Mutating a minibinder against a thymidylate kinase-like protein

The target is a thymidylate kinase-like domain-containing protein from Mesorhizobium.

Target sequence: MGRTIVAFDGPRGVGKSSLLPQVISLLADRGQQYELFSNVESSSLNTLIRKLASSATPGLTLSLALSTARAELIESNMGNLLLDRFVLSGLVYQPISGVDQDFVYASNAPLLEGVTTVALEITAMELGKRRRSRGPMRSDFFKDRLDIETEISLFAERAEFLRSKGHVVITLDAGGTIEDTAMNAVNLITACGQCHE

Starting binder: QFLSHTEQVEAQFRRFMSEEDNEKAKEMIRKQFGDEFSEDELDVFFDLLDEFKENNKGKPDPTFEQFQDFAILQAELGGFDSV

Predicted starting complex, target first:
Amino acid sequence: MGRTIVAFDGPRGVGKSSLLPQVISLLADRGQQYELFSNVESSSLNTLIRKLASSATPGLTLSLALSTARAELIESNMGNLLLDRFVLSGLVYQPISGVDQDFVYASNAPLLEGVTTVALEITAMELGKRRRSRGPMRSDFFKDRLDIETEISLFAERAEFLRSKGHVVITLDAGGTIEDTAMNAVNLITACGQCHE
Amino acid sequence: QFLSHTEQVEAQFRRFMSEEDNEKAKEMIRKQFGDEFSEDELDVFFDLLDEFKENNKGKPDPTFEQFQDFAILQAELGGFDSV
Repeated sequence: MGRTIVAFDGPRGVGKSSLLPQVISLLADRGQQYELFSNVESSSLNTLIRKLASSATPGLTLSLALSTARAELIESNMGNLLLDRFVLSGLVYQPISGVDQDFVYASNAPLLEGVTTVALEITAMELGKRRRSRGPMRSDFFKDRLDIETEISLFAERAEFLRSKGHVVITLDAGGTIEDTAMNAVNLITACGQCHE
Repeated sequence: QFLSHTEQVEAQFRRFMSEEDNEKAKEMIRKQFGDEFSEDELDVFFDLLDEFKENNKGKPDPTFEQFQDFAILQAELGGFDSV
């Protein structure tokens, strides 16, 4: 364990954009330097993936490109990593366009070695409040395609699936303030790092 | 009219995709839905429509379901709170 890798996954609008910068700052205050990455924004495949995701038939090609980007991220960066979505998000979103969930898992399972997945949990009521208080999101126009209750349920079910396969998955309540959630995340990350050093 | 938000969005998607002149379609959408959607909401919607239509140019007409999937799959592509 030369490094710590923590992935934050959760439903759209759960507040990761406010949460992760605070987590990075709090970790730095404790002398722990983490780099924040997204598997797509940080990838050499960014342009290809965005083009594939914008096509009418992204399917298996997009799924494999996303898996490649995840592998590139893990293999090209040797420090402590804080990941803005990783394999759990892929297990939730990629099957929506018809990609086999078991294939998404099998193609990504090796990437979870040494990764702690933080599954952000929130009630449908609180998530609804947060989505309404934001400015317009691209997904706001498609509420019926993947509704809040279904999205939360899928994240919970797929998190338990990963846990049942022996992967490290920790549920973190995101229903409180962003500040409280960030502190809880930092405490969890710090405790796990001490246990494994 | 008693259309859901999604049914309203579908109607405008179909209008945009069938019109060869994208700016004409946007003008029609603004006139019909300007009171229902803010300018910021319409700008986001038009960005989605432009991106999707351009990236499917010359292909068989894509379905609204494929457009919905496009917007949801964007959640994996961005950083914080992206679609």

Every structure and binding outcome described here is computed rather than measured.

1. For the E36L/E65K/F70A variant, predicted affinity improves over the starting design, making it the baseline. Binder K65 trades a salt bridge with target R145 for a like-charge pairing, A70 rests on target S54 as F70 did, and L36 grazes target P136. These contacts hardly explain the gain, though binder Q68 picks up a hydrogen bond to target D144.

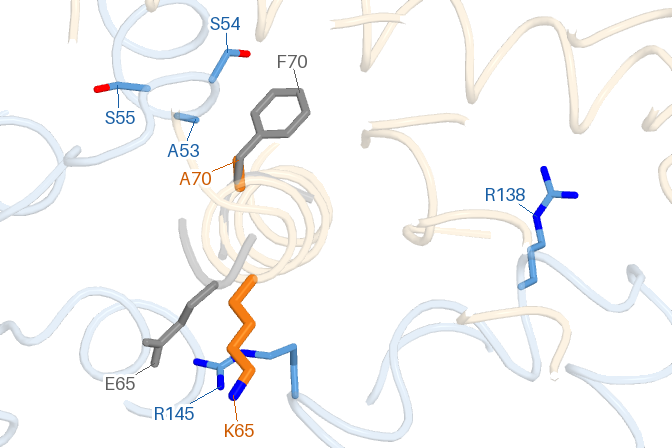
F70A and E65K with target S54 and R145, showing old side chains in gray, new ones in orange and target residues in blue. Dashes in these pictures mark polar contacts in a single prediction; the text goes by what most predictions agree on, which may be fewer bonds.

2. The D69N/E76N variant's predicted affinity seems about the same as that of the baseline, which stays. Binder N69 holds target R145 by a hydrogen bond in place of a salt bridge. N76 still lies against target Y93 but loses the salt bridge to R70 and hydrogen bonds to G90 and Q94. The contacts do not explain this tolerance.

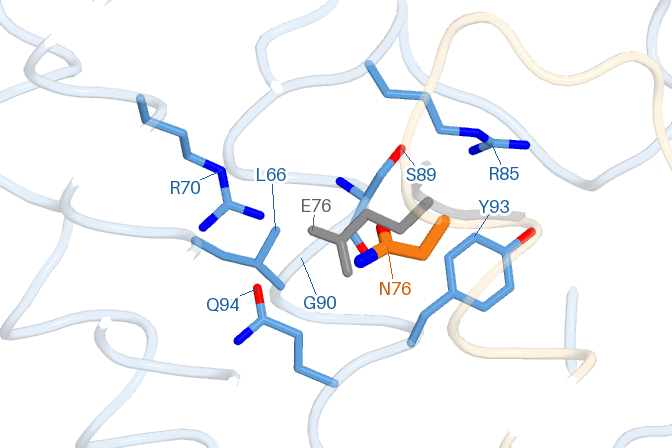
E76N with target R70, G90, Y93 and Q94.

3. After D69N/Q74E, modelled binding remains comparable, and neither mutation is kept. Binder N69 again gives up the salt bridge to target R145, while E74 exchanges a hydrogen bond to target S54 for a salt bridge with R138. The two changes may offset each other.

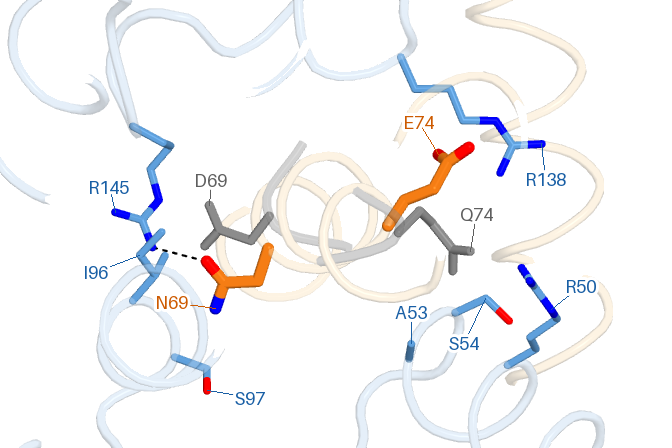
D69N and Q74E with target S54, R138 and R145.

4. Versus the baseline, Q66I/Q68D is predicted to bind far worse and is dropped. In the baseline, binder Q66 touches target A56, and Q68 hydrogen-bonds to target D144 and the F141 backbone. The variant cannot be placed reliably, but aspartate cannot donate those bonds and might repel D144.

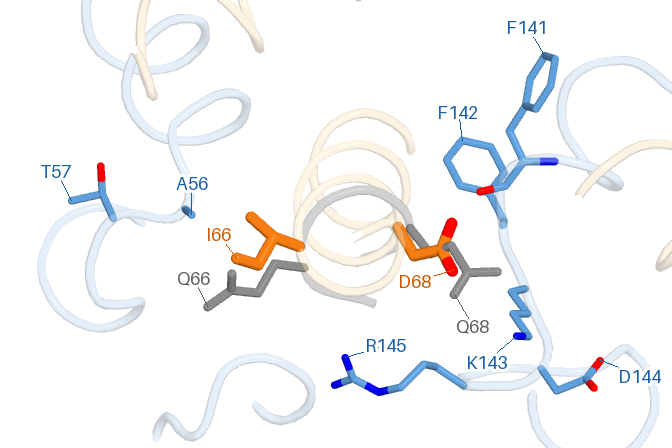
Q68D and Q66I with target A56, F141, D144 and R145.

5. Compared with the baseline, K65Y/F80K produces roughly equivalent predicted binding and is not kept. Binder Y65 replaces the like-charge pairing with target R145 by a hydrogen bond, with no evident net benefit. Binder loop position 80 only brushes the target with either side chain.

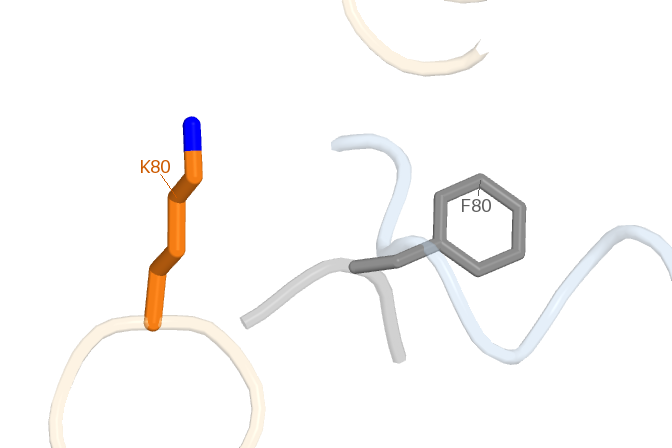
F80K, with the old binder laid onto the new pose and no target residue close enough to draw.

6. For the F2G/Q74M/G79V variant, predicted affinity improves greatly, and it becomes the baseline. In binder helix 4, M74 replaces a hydrogen bond to target S54 with packing against R50, A53 and S54. Binder G2 makes no lasting contact, V79 skims target R50, and E51 gains a salt bridge to that arginine. Flexible, nonpolar methionine plausibly suits this helical surface, but its contribution is not isolated.

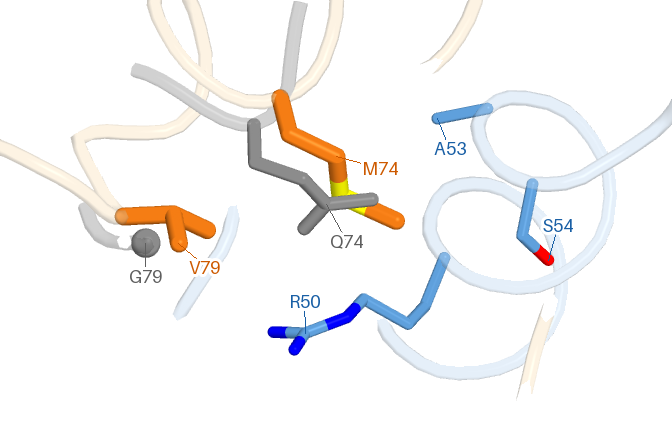
Q74M and G79V with target R50, A53 and S54.

7. The D35A/L77I/F80M variant's computed affinity appears lower than the baseline's, so it is discarded. Binder F80 now nestles against target R12, F141 and F142, contacts that methionine loses. Binder I77 adds target R50 and L66 to its neighbours, while position 35 stays off the interface. Losing the aromatic ring may outweigh the added packing.

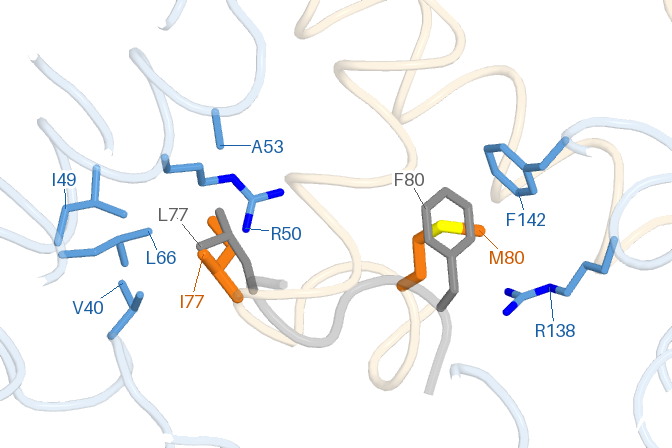
L77I and F80M with target V40, I49, R50, L66 and F142.

8. After F45L/N55G/E76H, modelled binding deteriorates sharply, and the baseline stays. Binder L45 moves from target F141 to M137, G55 loses the hydrogen bond to target S54, and H76 loses the links to target R70 and Q94. Any of these losses could contribute.

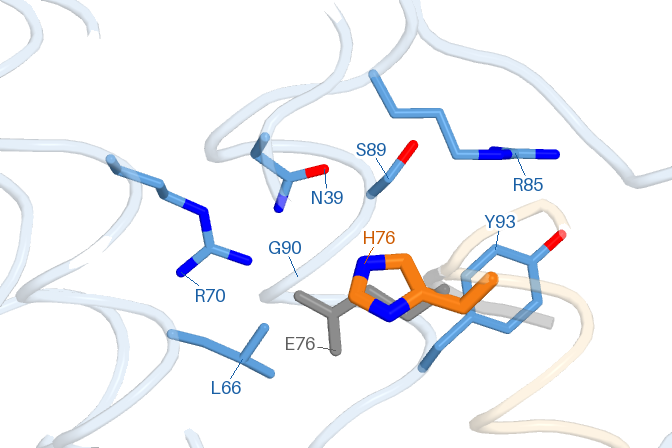
E76H with target R70, S89, G90 and Y93.

9. Versus the baseline, L36Y/N55H/Q68N is expected to bind worse and is dropped. Binder Y36 leans on target M137, and H55 trades a hydrogen bond with target S54 for contact with K51. N68 keeps target R145 but loses F142 and the D144 hydrogen bond, suggesting that the shorter amide lacks reach.

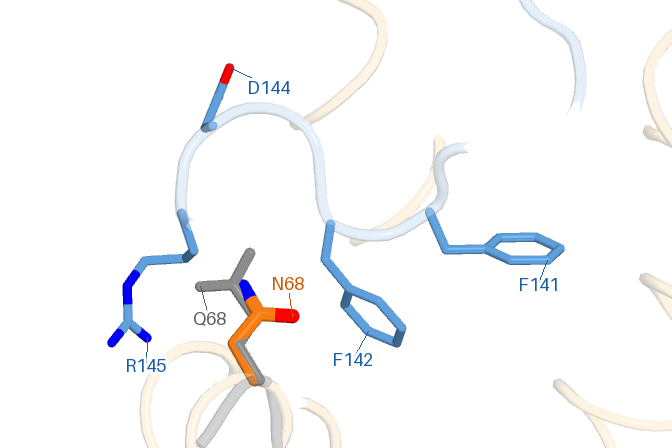
Q68N with target F142, D144 and R145.

10. Compared with the baseline, E76V/G78V produces much looser predicted binding and is rejected. Binder V76 touches target R12 and Y93 but cannot form glutamate's polar links to R70 and Q94. V78 presses on target R50, and the binder shifts position. Both lost charge and new bulk in the loop may matter.

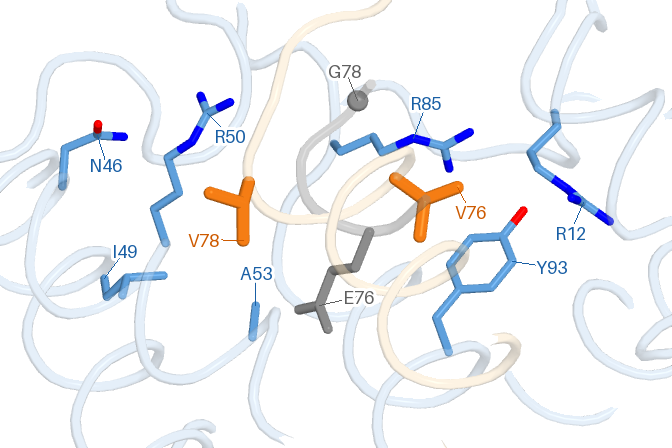
E76V and G78V with target R12, R50 and Y93.

11. For the F64D/E76S/D81L variant, predicted affinity declines steeply, leaving the baseline in place. No dependable binding arrangement emerges. The mutations remove the binder carboxylates that pair with target R70 (from E76) and target K16 and R85 (from D81), a plausible cause. They also put a charge where binder F64 grazed target F141.

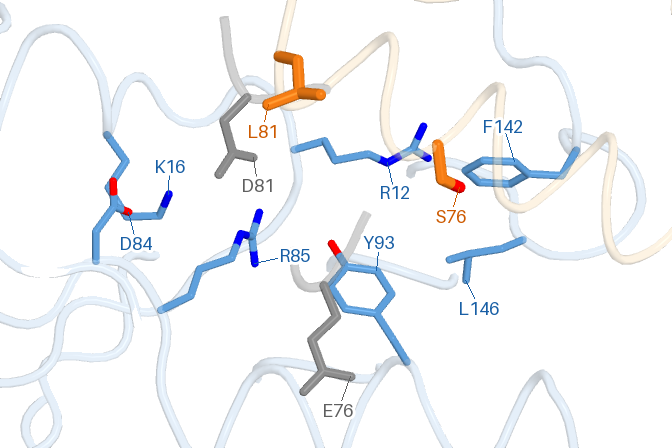
E76S and D81L laid onto the earlier design's pose, with target K16, R85 and Y93.

12. The E51I/Q68M/D69N variant's computed affinity appears far lower than the baseline's, and it is dropped. Binder I51 loses the salt bridge to target R50, and N69 the one to target R145. M68 still touches target F142 but cannot hydrogen-bond to D144. Nonpolar contact seems a poor replacement for these polar links taken together.

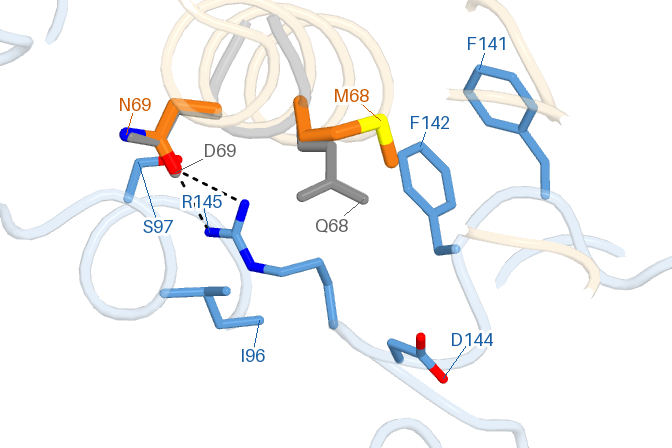
D69N and Q68M with target S97, F142, D144 and R145.

13. After I72V/A75E/V79A, modelled binding deteriorates severely, and the baseline stands. Binder E75 gains salt bridges to target R12 and R134, but the smaller V72 loses target F142 and R145. A79 still only skims target R50. Binder Q68 also lets go of target F142 and D144, so the new charge pairs apparently cannot repay the disruption.

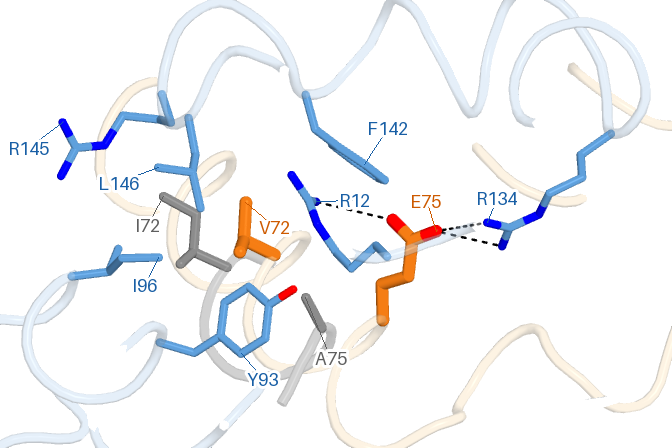
I72V and A75E with target R12, Y93, R134, F142 and R145.

14. Versus the baseline, Q68M/A70I/I72V is predicted to bind far worse and is discarded. Binder I70 spreads across target A53, S54 and A56. However, M68 again lacks the hydrogen bond to target D144, and V72 no longer reaches target R145. These recurring losses are likely contributors, though neither is tested alone.

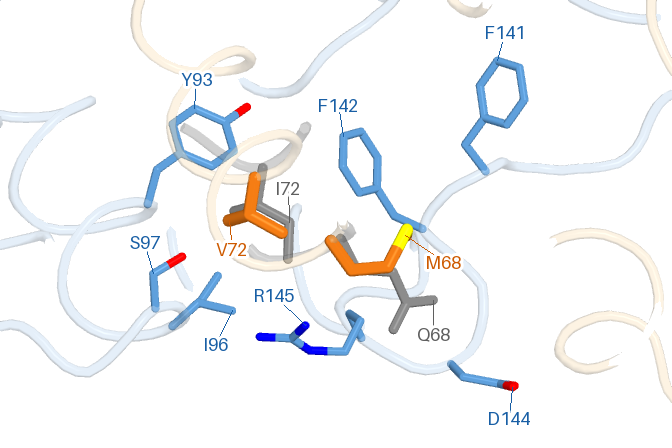
I72V and Q68M with target Y93, F142, D144 and R145.

15. Compared with the baseline, D69N/A70F produces tighter predicted binding, and both mutations are carried forward. Binder F70 covers target A53 as well as S54, while N69 retains target S97 and swaps the R145 salt bridge for a hydrogen bond. The ring's wider packing may help, but trial 1 improved while removing it, so its value may depend on the surrounding residues.

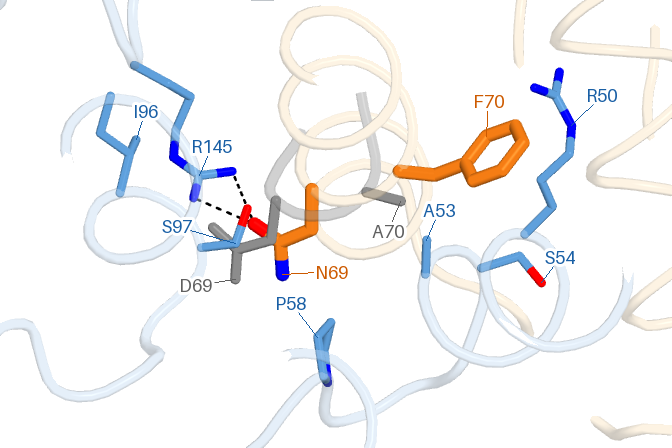
D69N and A70F with target A53, S54, S97 and R145.

16. For the E51Q/F70H/V79T variant, predicted affinity declines, and the baseline is retained. Binder H70 adds hydrogen bonds to the backbone of target A53 and S54, but neutral Q51 loses the salt bridge to target R50, and T79 makes no lasting contact. The lost charge pair, or the cost of burying a polar ring, may be responsible.

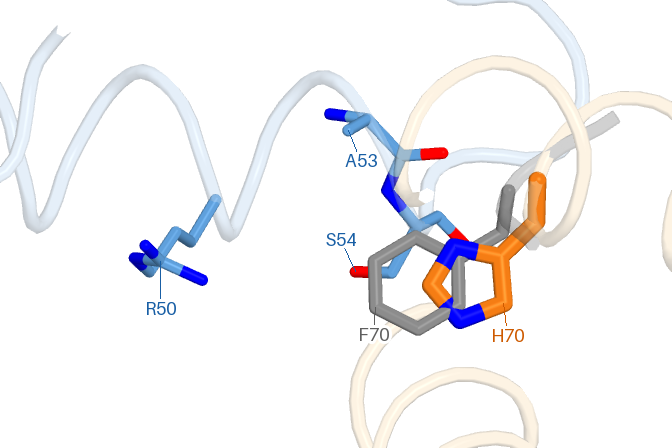
F70H with target R50, A53 and S54.

17. The F52M/E76V variant's predicted affinity seems far lower than the baseline's, so it is rejected. It has no reliable placement from which to read new contacts. Binder F52 had rested on target S54, and valine at 76 again removes the partner of target R70 and Q94, a possible cause shared with trial 10.

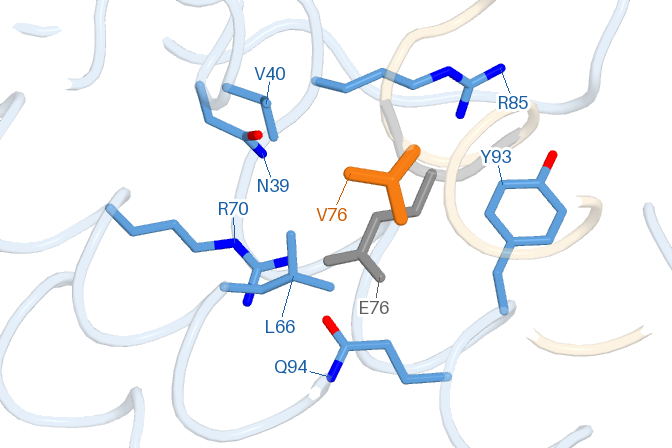
E76V with target R70, Y93 and Q94.

18. After E76K/D81A, modelled binding deteriorates greatly, and the baseline stays. Binder K76 loses the salt bridge to target R70, A81 loses those to target K16 and R85, and the binder shifts. Replacing two acids with a base and an alanine probably suits this positively charged region poorly.

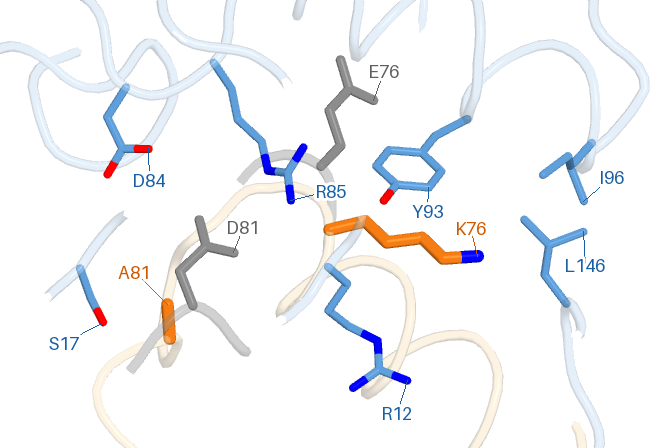
E76K and D81A with target S17, R85 and Y93.

The best design is that of trial 15, with far better predicted binding than the start. It carries F2G/E36L/E65K/D69N/Q74M/G79V, with the original F70 restored.

Final binder: QGLSHTEQVEAQFRRFMSEEDNEKAKEMIRKQFGDLFSEDELDVFFDLLDEFKENNKGKPDPTFKQFQNFAILMAELGVFDSV

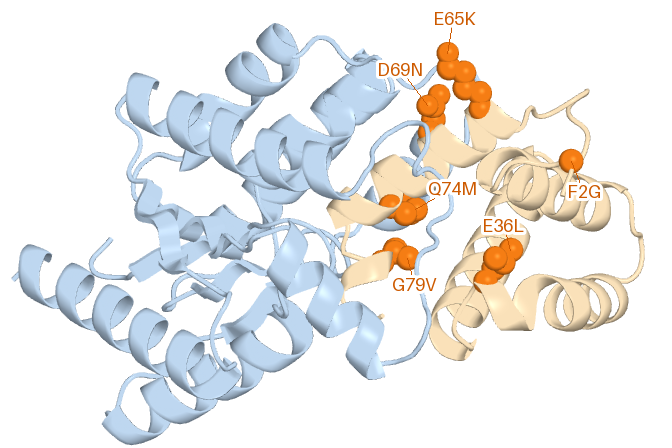
The final complex, with the target in pale blue, the binder in pale orange and side chains that differ from the start as orange spheres.

Against this target, the predictions favor an interface carried by binder helix 4 and the loop after it. Because mutations always come in groups, each preference is an inference. Binder position 68 favors glutamine, long enough to hydrogen-bond to target D144, and position 72 favors isoleucine, which spans target Y93, I96, F142 and R145. Nonpolar M74 and F70 suit the target helix from R50 to S54, while aromatic F80 suits target R12, F141 and F142.

The predictions also favor acids at binder positions 51, 76 and 81, facing target R50, R70 and the K16 and R85 pair, respectively. Asparagine at 76 is tolerated in an early design, and position 69 does not need its charge. They disfavor variants that replace binder Q68, shorten I72, strip the charge from E51 or D81, or put valine, histidine, serine or lysine at 76, even when new contacts appear elsewhere.